# Substitutions in a nanobody directed against Alba

The starting design is a 119-residue nanobody set against the helices and adjoining loops of Alba, a DNA/RNA-binding protein from Nitrososphaerota. Every structure and binding outcome here is computed; none comes from experiment.

Target sequence: MLNDETYEPQGHEQTEKSDESIVYIGNDPVMQSALEVLSILGNKKKITIKSKGNSIPNAVAVANIITEKMLNGNSKVEKINLDTDAAAGIGRMTSTIEIILLKI

Starting nanobody, numbered sequentially: QVQLQESGGGLVQAGGSLRLSCAASGFTSSALAEGWYRQAPGKEREFVAWILRDGNIVYADSVKGRFTISRDNAKNTVYLQMNSLKPEDTAVYYCARWVSIGGSAYEYWGQGTQVTVSS

Backbone model:
């Protein structure tokens, strides 16, 4: 009998072998989300901020706090990807954003 | 009346060390983050180090391995130990503190302390 933790699947929220970190920005207070991003950048060089719909302004605010305030002079926006997430059913479309930040 | 008071700046030869202190007073909320910026002549103010409420620490790459941020919660004081100083470290150093007041976040800065590293 083993405590057989053979499944990598339990790592659904665990980053796989990727060196990248991803944070999803929802409706939490912007500064709470910014501190989460900052904490990850304590030991990572890159982070991807993902958001959609009504939370996109929060994602933009988080990126600005990091690059223009808390890590000013030591960070930048590497890339911004804009896209559309099509929901099934009545053809609803939701805007999405990915903002890639680098600690430099 | 909230206040951040820096101390410990001065003139030091390259390779030397300095320890900056930032004493906080008048804050009724605990800090979300505490840290340091610096501004060299003719340059934009830049990040140096943060210590977060959860204890995580972030350094600028230019100071990592040479500078150490620490916090004494009993004294409400944040320190920046600066070792192996280089002329490029010459700047005014500002301590900064993010706090939550009424659900909003605010950043406070000190007046700055001059650090001059001679070659």
């Amino acid at each position: 009998m083993l405590n057989d933790e053979t499944y990598e699947p339990q790592g659904h929220e665990q980053t796989e072998k990727s060196d990248e970190s991803i944070v999803y920005i929802g409706n939490d207070p912007v500064m709470q989300s910014a501190l989460e991003v900052l904490s990850i950048l304590g030991n990572k060089k890159k982070i991807t901020i993902k958001s959609k719909g009504n939370s996109i302004p929060n994602a933009v605010a988080v990126a600005n706090i990091i690059t223009e305030k808390m890590l000013n002079g030591n960070s930048k926006v590497e890339k911004i990807n804009l896209d559309t997430d099509a929901a099934a059913g009545i053809g609803r479309m939701t805007s999405t954003i990915e903002i890639i930040l680098l600690k430099i | 009346q909230v206040q951040l008071q820096e101390s410990g700046g001065g003139l030091v030869q390259a390779g030397g060390s300095l320890r900056l202190s930032c004493a906080a007073s008048g804050f009724t909320s605990s800090a979300l983050a505490e840290g340091w910026y610096r501004q060299a002549p003719g340059k934009e103010r830049e990040f140096v180090a943060w210590i977060l409420r959860d204890g995580n620490i972030v350094y600028a790459d230019s100071v990592k391995g040479r500078f150490t941020i620490s916090r004494d919660n009993a004294k409400n004081t944040v320190y920046l130990q600066m070792n192996s100083l280089k002329p490029e470290d010459t700047a005014v150093y500002y301590c900064a503190r993010w706090v939550s007041i009424g659900g909003s976040a605010y950043e406070y800065w000190g007046q700055g302390t001059q650090v001059t590293v001679s070659s």

The binder's Leu32, Trp50, Leu52, Val58, Trp98 and Ala105 cover a hydrophobic patch formed by the target's Met31, Leu35, Leu38 and Met70. In the nanobody framework, Phe47 pairs its backbone with target Asn72, and Asp61 forms a salt bridge with target Lys45. Each design modifies the parent sequence, meaning the best so far.

## Aspartate 54 to glutamine, tyrosine 59 to glutamate

Given Gln54 and Glu59 in CDR2, the design is expected to surpass the starting nanobody in binding. Gln54 makes no lasting contact, while Glu59 hydrogen-bonds through its backbone to target Lys103, which tyrosine only grazes. That bond may explain the gain, although neither substitution is tested alone. Both carry forward.

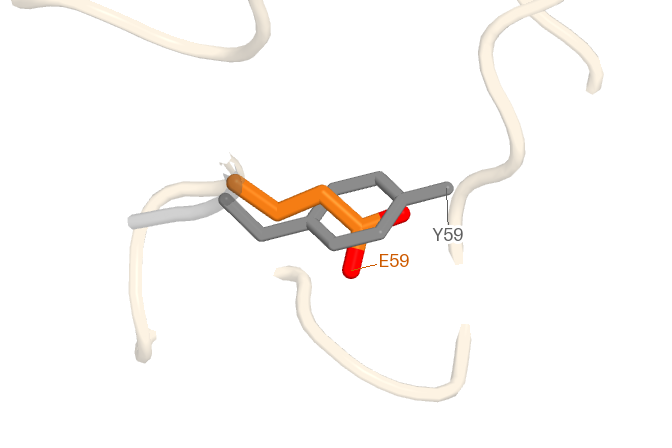
Tyrosine 59 to glutamate, old side chain gray and new orange, with no target residue (blue in other close-ups) near enough to draw. The close-ups each come from a single predicted structure, whose polar contacts are dashed; only those that persist from model to model count as bonds in the text.

## Tryptophan 50 to tyrosine, valine 58 to leucine

The complex bearing Tyr50 and Leu58 is likely looser than with the parent sequence. Tyr50 still meets target Met70 but loses tryptophan's hydrogen bond to its backbone and the contact with Leu38. Leu58 reaches further, to target Leu41 and Leu71, so broader packing does not guarantee improvement.

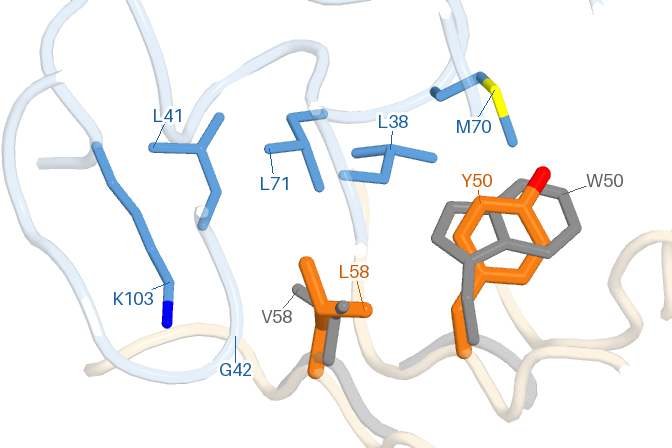
Tryptophan 50 to tyrosine and valine 58 to leucine, near target Leu38 and Met70.

## Glutamate 59 to tyrosine, alanine 105 to valine

With Tyr59 restored and Val105 in CDR3, predicted binding gets worse. Valine touches target Met31 as alanine does, but target Lys103 loses both its bond to binder residue 59 and a salt bridge with binder Asp61, a plausible cause.

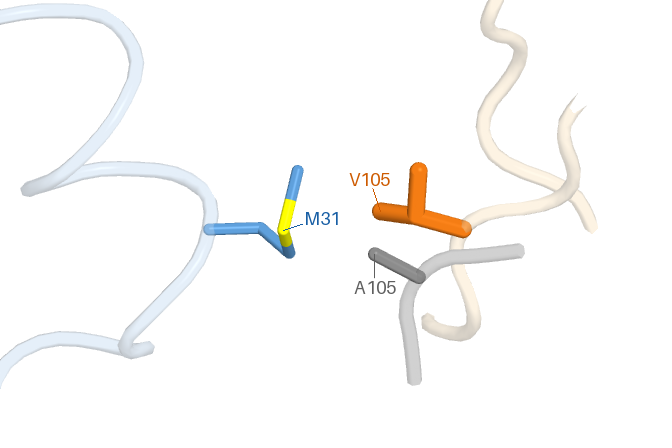
Alanine 105 to valine, beside target Met31.

## Tryptophan 50 to tyrosine, leucine 52 to valine

Placing Tyr50 and Val52 in CDR2 greatly weakens predicted binding. No reliable arrangement emerges, perhaps because both substitutions shrink side chains that cover target Leu38.

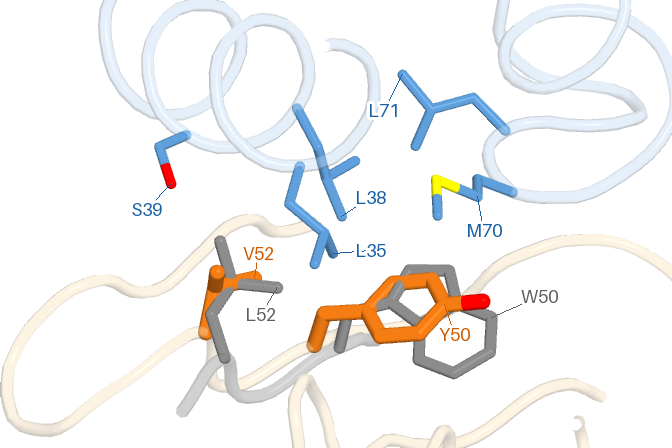
Tryptophan 50 to tyrosine and leucine 52 to valine, near target Leu38, Ser39 and Met70.

## Leucine 52 to threonine

Given Thr52 alone, the design is expected to bind less well than the parent sequence. Leucine rests against target Leu38 and Ser39, whereas the shorter, more polar threonine only brushes that helix. The binder's Glu59 also loses its bond to target Lys103.

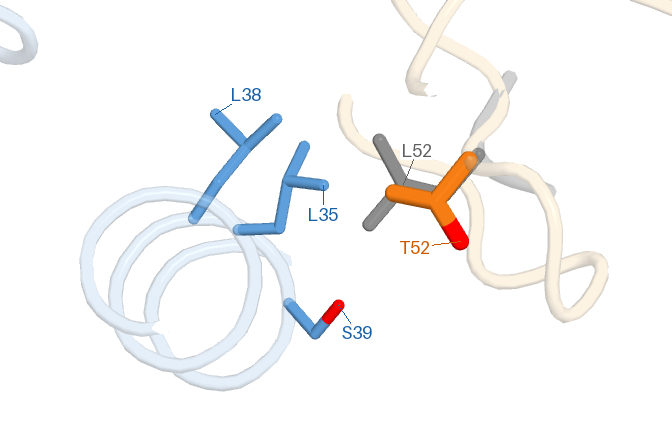
Leucine 52 to threonine, facing target Leu35, Leu38 and Ser39.

## Asparagine 56 to threonine

The complex bearing Thr56 is likely about as tight as before. Either small polar side chain lies against target Ser39, and the parent sequence keeps asparagine.

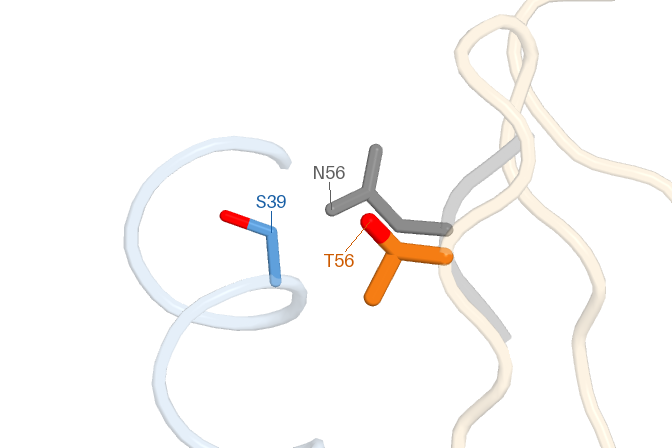
Asparagine 56 to threonine, beside target Ser39.

## Leucine 32 to phenylalanine, glutamate 59 to tyrosine

With Phe32 and Tyr59, modelled binding declines. The CDR1 phenylalanine reaches target Met31 as well as Leu35, and Tyr59 here keeps the backbone bond to target Lys103. The cost may lie elsewhere, as binder Tyr37 and Val58 stop packing against target Lys69 and Leu38, respectively.

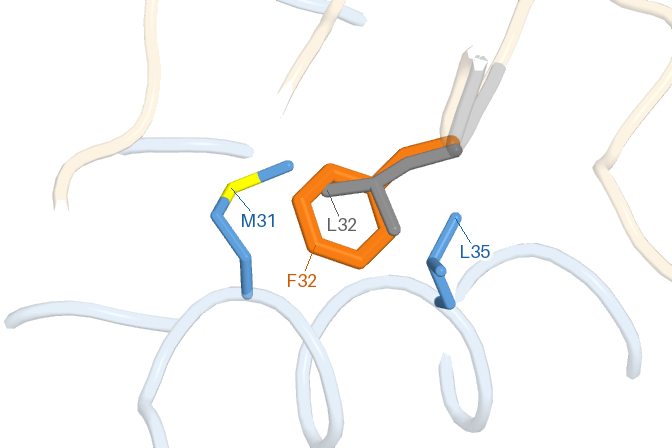
Leucine 32 to phenylalanine, beside target Met31 and Leu35.

## Leucine 52 to phenylalanine, tryptophan 98 to serine

Introducing Phe52 and Ser98 sharply weakens predicted binding, leaving no dependable model of the complex. Serine probably cannot replace tryptophan across target Met31, Lys69 and Met70, and phenylalanine may crowd the helix at Leu38.

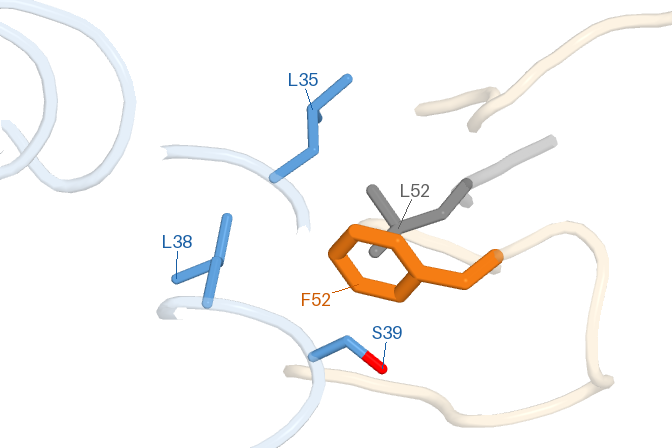
Leucine 52 to phenylalanine, facing target Leu35, Leu38 and Ser39.

## Leucine 52 to aspartate

Given Asp52, binding is expected to fall far short of the parent sequence's. The nanobody cannot be placed with confidence. Burying a charge beside target Leu38 is presumably costly, consistent with the milder loss for neutral threonine.

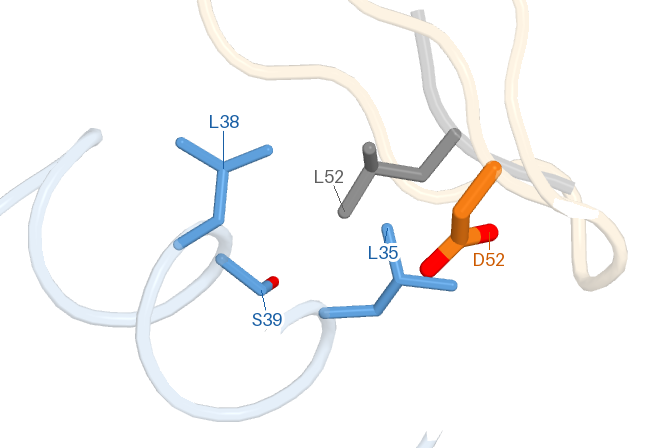
Leucine 52 to aspartate, facing target Leu35, Leu38 and Ser39.

## Tryptophan 50 to isoleucine, valine 58 to threonine

The complex bearing Ile50 and Thr58 is likely tighter than with the parent sequence. Ile50 keeps target Leu38 but releases Met70, while Thr58 keeps target Gly42 but releases Leu38. The binder's Tyr37 transfers its packing and hydrogen bond from target Lys69 to Met70, suggesting that the framework settles differently without the bulky indole. Both substitutions carry forward.

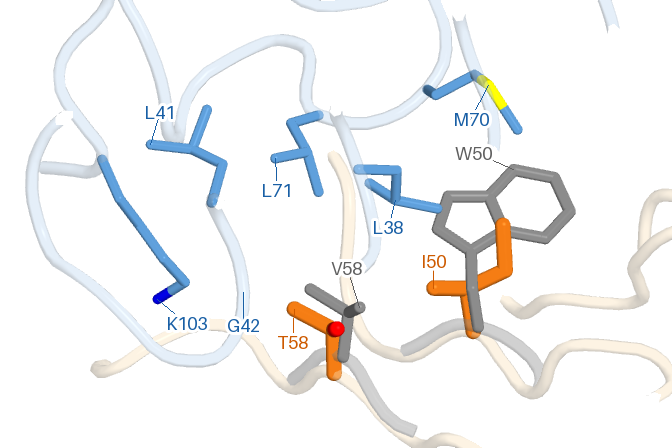
Tryptophan 50 to isoleucine and valine 58 to threonine, near target Leu38, Gly42 and Met70.

## Leucine 32 to isoleucine, tryptophan 98 to tyrosine

With Ile32 and Tyr98, predicted binding gets much worse. Ile32 retains target Leu35, while Tyr98 trades target Met31 for Leu35. The nanobody shifts, and its Asn56 and Glu59 lose their bonds to target Ser39 and Lys103. Even conservative substitutions can apparently disturb distant contacts.

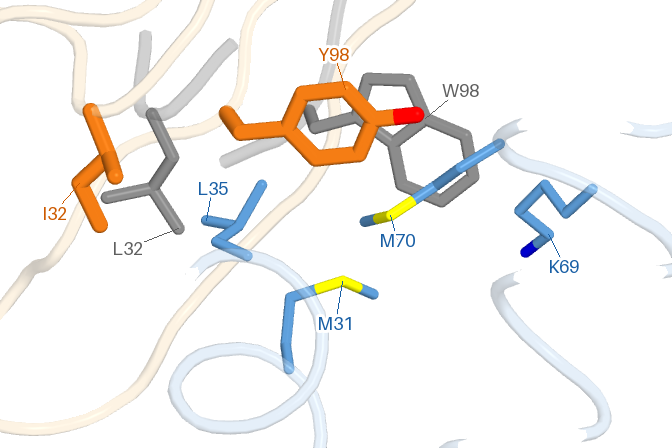
Leucine 32 to isoleucine and tryptophan 98 to tyrosine, near target Met31, Leu35 and Met70.

## Leucine 32 to valine, glycine 103 to tyrosine

Placing Val32 and Tyr103 in the binder leaves predicted binding essentially as it is. Valine still meets target Leu35, and tyrosine reaches target Pro29, where glycine has no stable contact. Neither is retained.

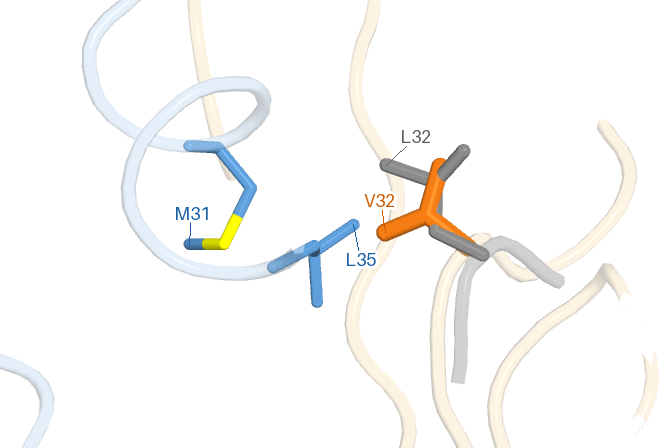
Leucine 32 to valine, beside target Met31 and Leu35.

## Leucine 52 to asparagine, glutamate 59 to leucine

Given Asn52 and Leu59, the design is expected to bind far more weakly than the parent sequence. No trustworthy geometry results, but both replaced residues engage the target, at Ser39 and Lys103, and the outcome fits the other polar replacements of binder Leu52.

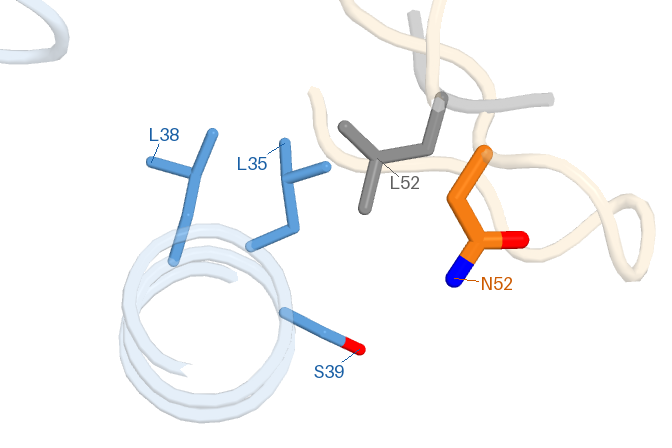
Leucine 52 to asparagine, facing target Leu35, Leu38 and Ser39.

## Leucine 32 to valine

The complex bearing Val32 alone is likely far looser than with the parent sequence. Contact with target Leu35 persists, yet binder Glu59 and Asp61 both lose hold of target Lys103, which the local contacts do not explain. Comparison with the earlier pairing suggests that binder Tyr103 compensates for the shorter valine.

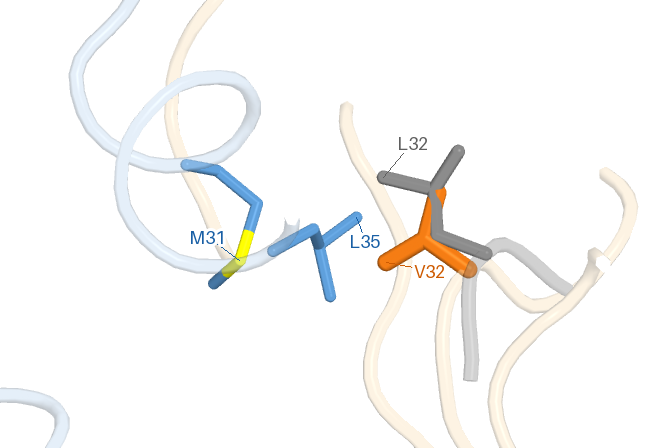
Leucine 32 to valine, with target Met31 and Leu35.

## Alanine 33 to leucine

With Leu33 in CDR1, predicted binding gets better. Alanine scarcely reaches target Leu35 and Met70, whereas leucine presses against both, probably filling a hydrophobic gap. Binder Glu46 also gains contacts with target Gly73 and Asn74, although binder Ile50 and Trp98 release Leu38 and Met70, respectively. Leu33 joins the parent sequence.

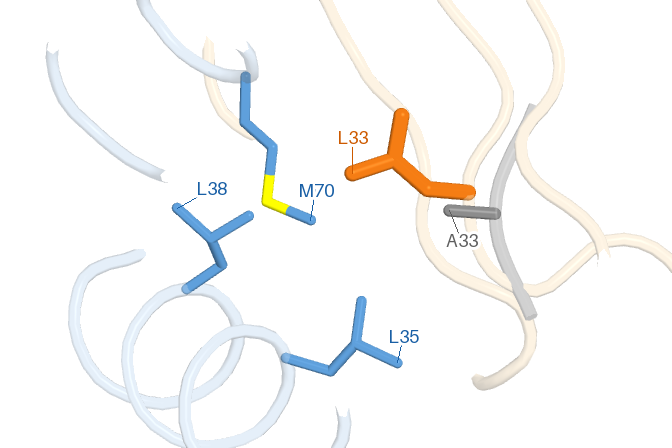
Alanine 33 to leucine, among target Leu35, Leu38 and Met70.

## Threonine 58 to phenylalanine, glutamate 59 to tyrosine

Introducing Phe58 and Tyr59 greatly weakens modelled binding. In the parent sequence, Thr58 now hydrogen-bonds to the backbone of target Gly42, and Glu59 to target Asn43 and Lys103. The aromatic pair loses all these bonds, and new packing against target Leu38 and Leu71 seems a poor exchange.

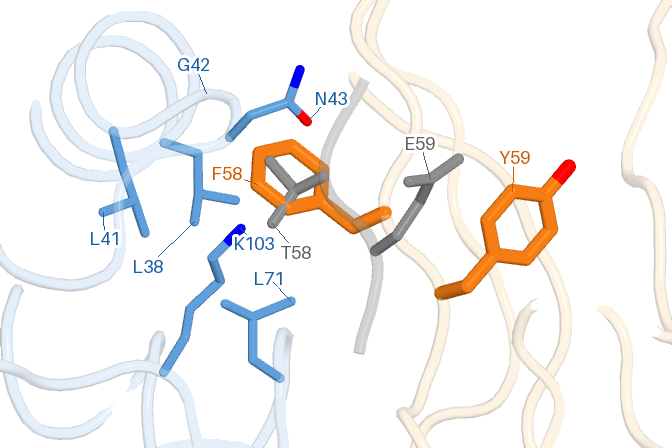
Threonine 58 to phenylalanine and glutamate 59 to tyrosine, near target Gly42, Asn43 and Lys103.

## Asparagine 56 to aspartate, glutamate 107 to aspartate

Given Asp56 and Asp107, binding is expected to fall well below the parent sequence's. Asp56 still bonds to target Ser39 but no longer to its backbone, perhaps because aspartate lacks asparagine's hydrogen-bond donor. Asp107 appears too short to keep glutamate's salt bridge with target Lys69.

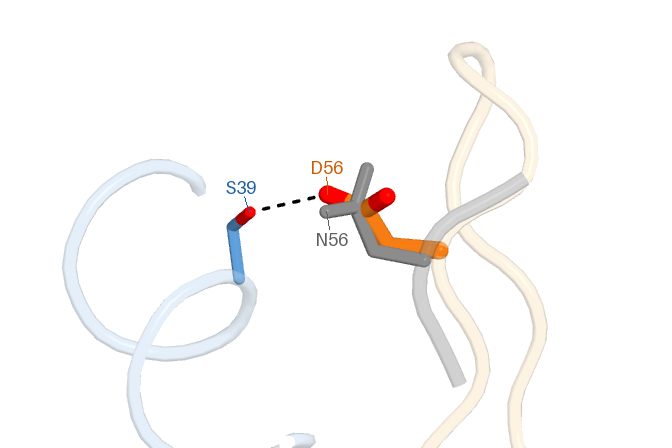
Asparagine 56 to aspartate, beside target Ser39.

## Glutamate 59 to threonine, tryptophan 98 to aspartate

The complex bearing Thr59 and Asp98 is likely far looser, and its geometry is uncertain. Threonine may forfeit glutamate's bonds to target Asn43. Binder Trp98 by now only skims target Met31, but aspartate would bring a charge near that nonpolar surface.

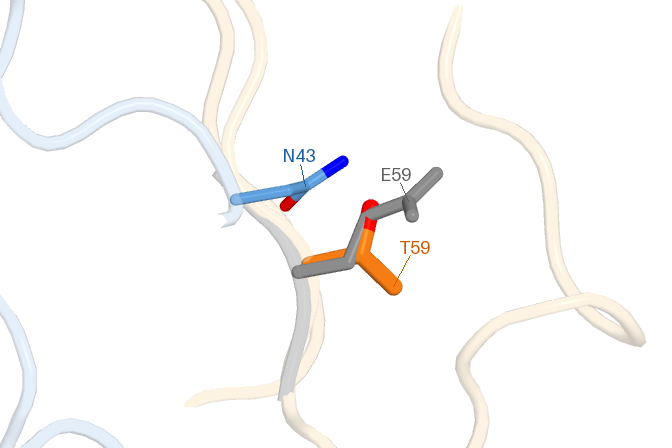
Glutamate 59 to threonine, overlaid on the parent's pose beside target Asn43.

## Asparagine 56 to proline, threonine 58 to glycine

With Pro56 and Gly58, predicted binding gets far worse. Proline leaves target Ser39, and although the glycine backbone bonds to target Asn43, binder Glu59 loses its bonds to Asn43 and Lys103. Rigid proline and flexible glycine may together reshape CDR2.

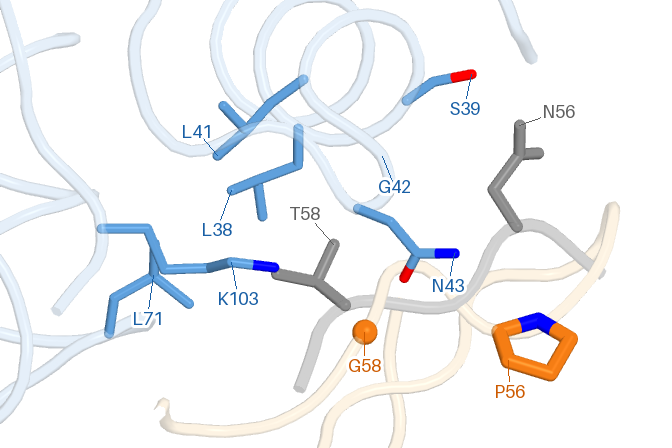
Asparagine 56 to proline and threonine 58 to glycine, near target Ser39, Gly42 and Asn43.

## The resulting design and what Alba favors

The best design carries Leu33, Ile50, Gln54, Thr58 and Glu59. It is predicted to bind far better than the starting nanobody, with moderate confidence in the modelled interface.

Final sequence: QVQLQESGGGLVQAGGSLRLSCAASGFTSSALLEGWYRQAPGKEREFVAIILRQGNITEADSVKGRFTISRDNAKNTVYLQMNSLKPEDTAVYYCARWVSIGGSAYEYWGQGTQVTVSS

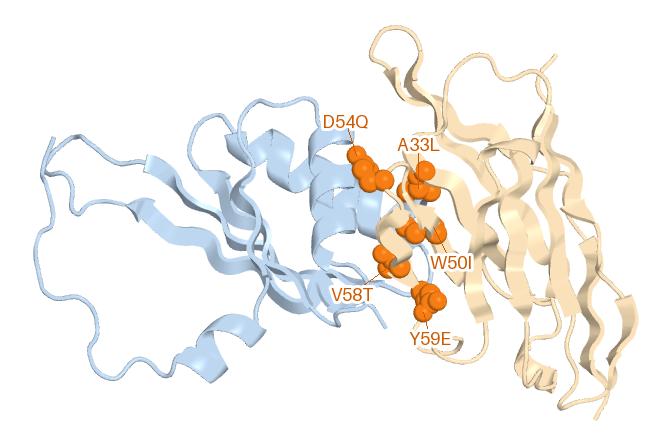
The final complex, target pale blue and binder pale orange, with substituted side chains as orange spheres.

The predictions favor leucines at binder positions 32, 33 and 52, covering the target's Leu35, Leu38 and Met70. Beside them, they favor polar Asn56, Thr58 and Glu59, which hydrogen-bond to target Ser39, Gly42, Asn43 and Lys103. Isoleucine at binder position 50 is supported only together with Thr58. The nanobody framework shares the interface: Tyr37 holds target Met70, residues 45 to 47 engage the target loop from Asn72 to Asn74, and Asp61 pairs with target Lys45 and Lys103.

The clearest things to avoid in the binder are a polar or charged residue at 52 and valine alone at 32. Paired substitutions also argue, less directly, against bulky side chains at 58, tyrosine at 50 or 59, replacing Trp98, and shortening Glu107 so that it no longer bridges to target Lys69.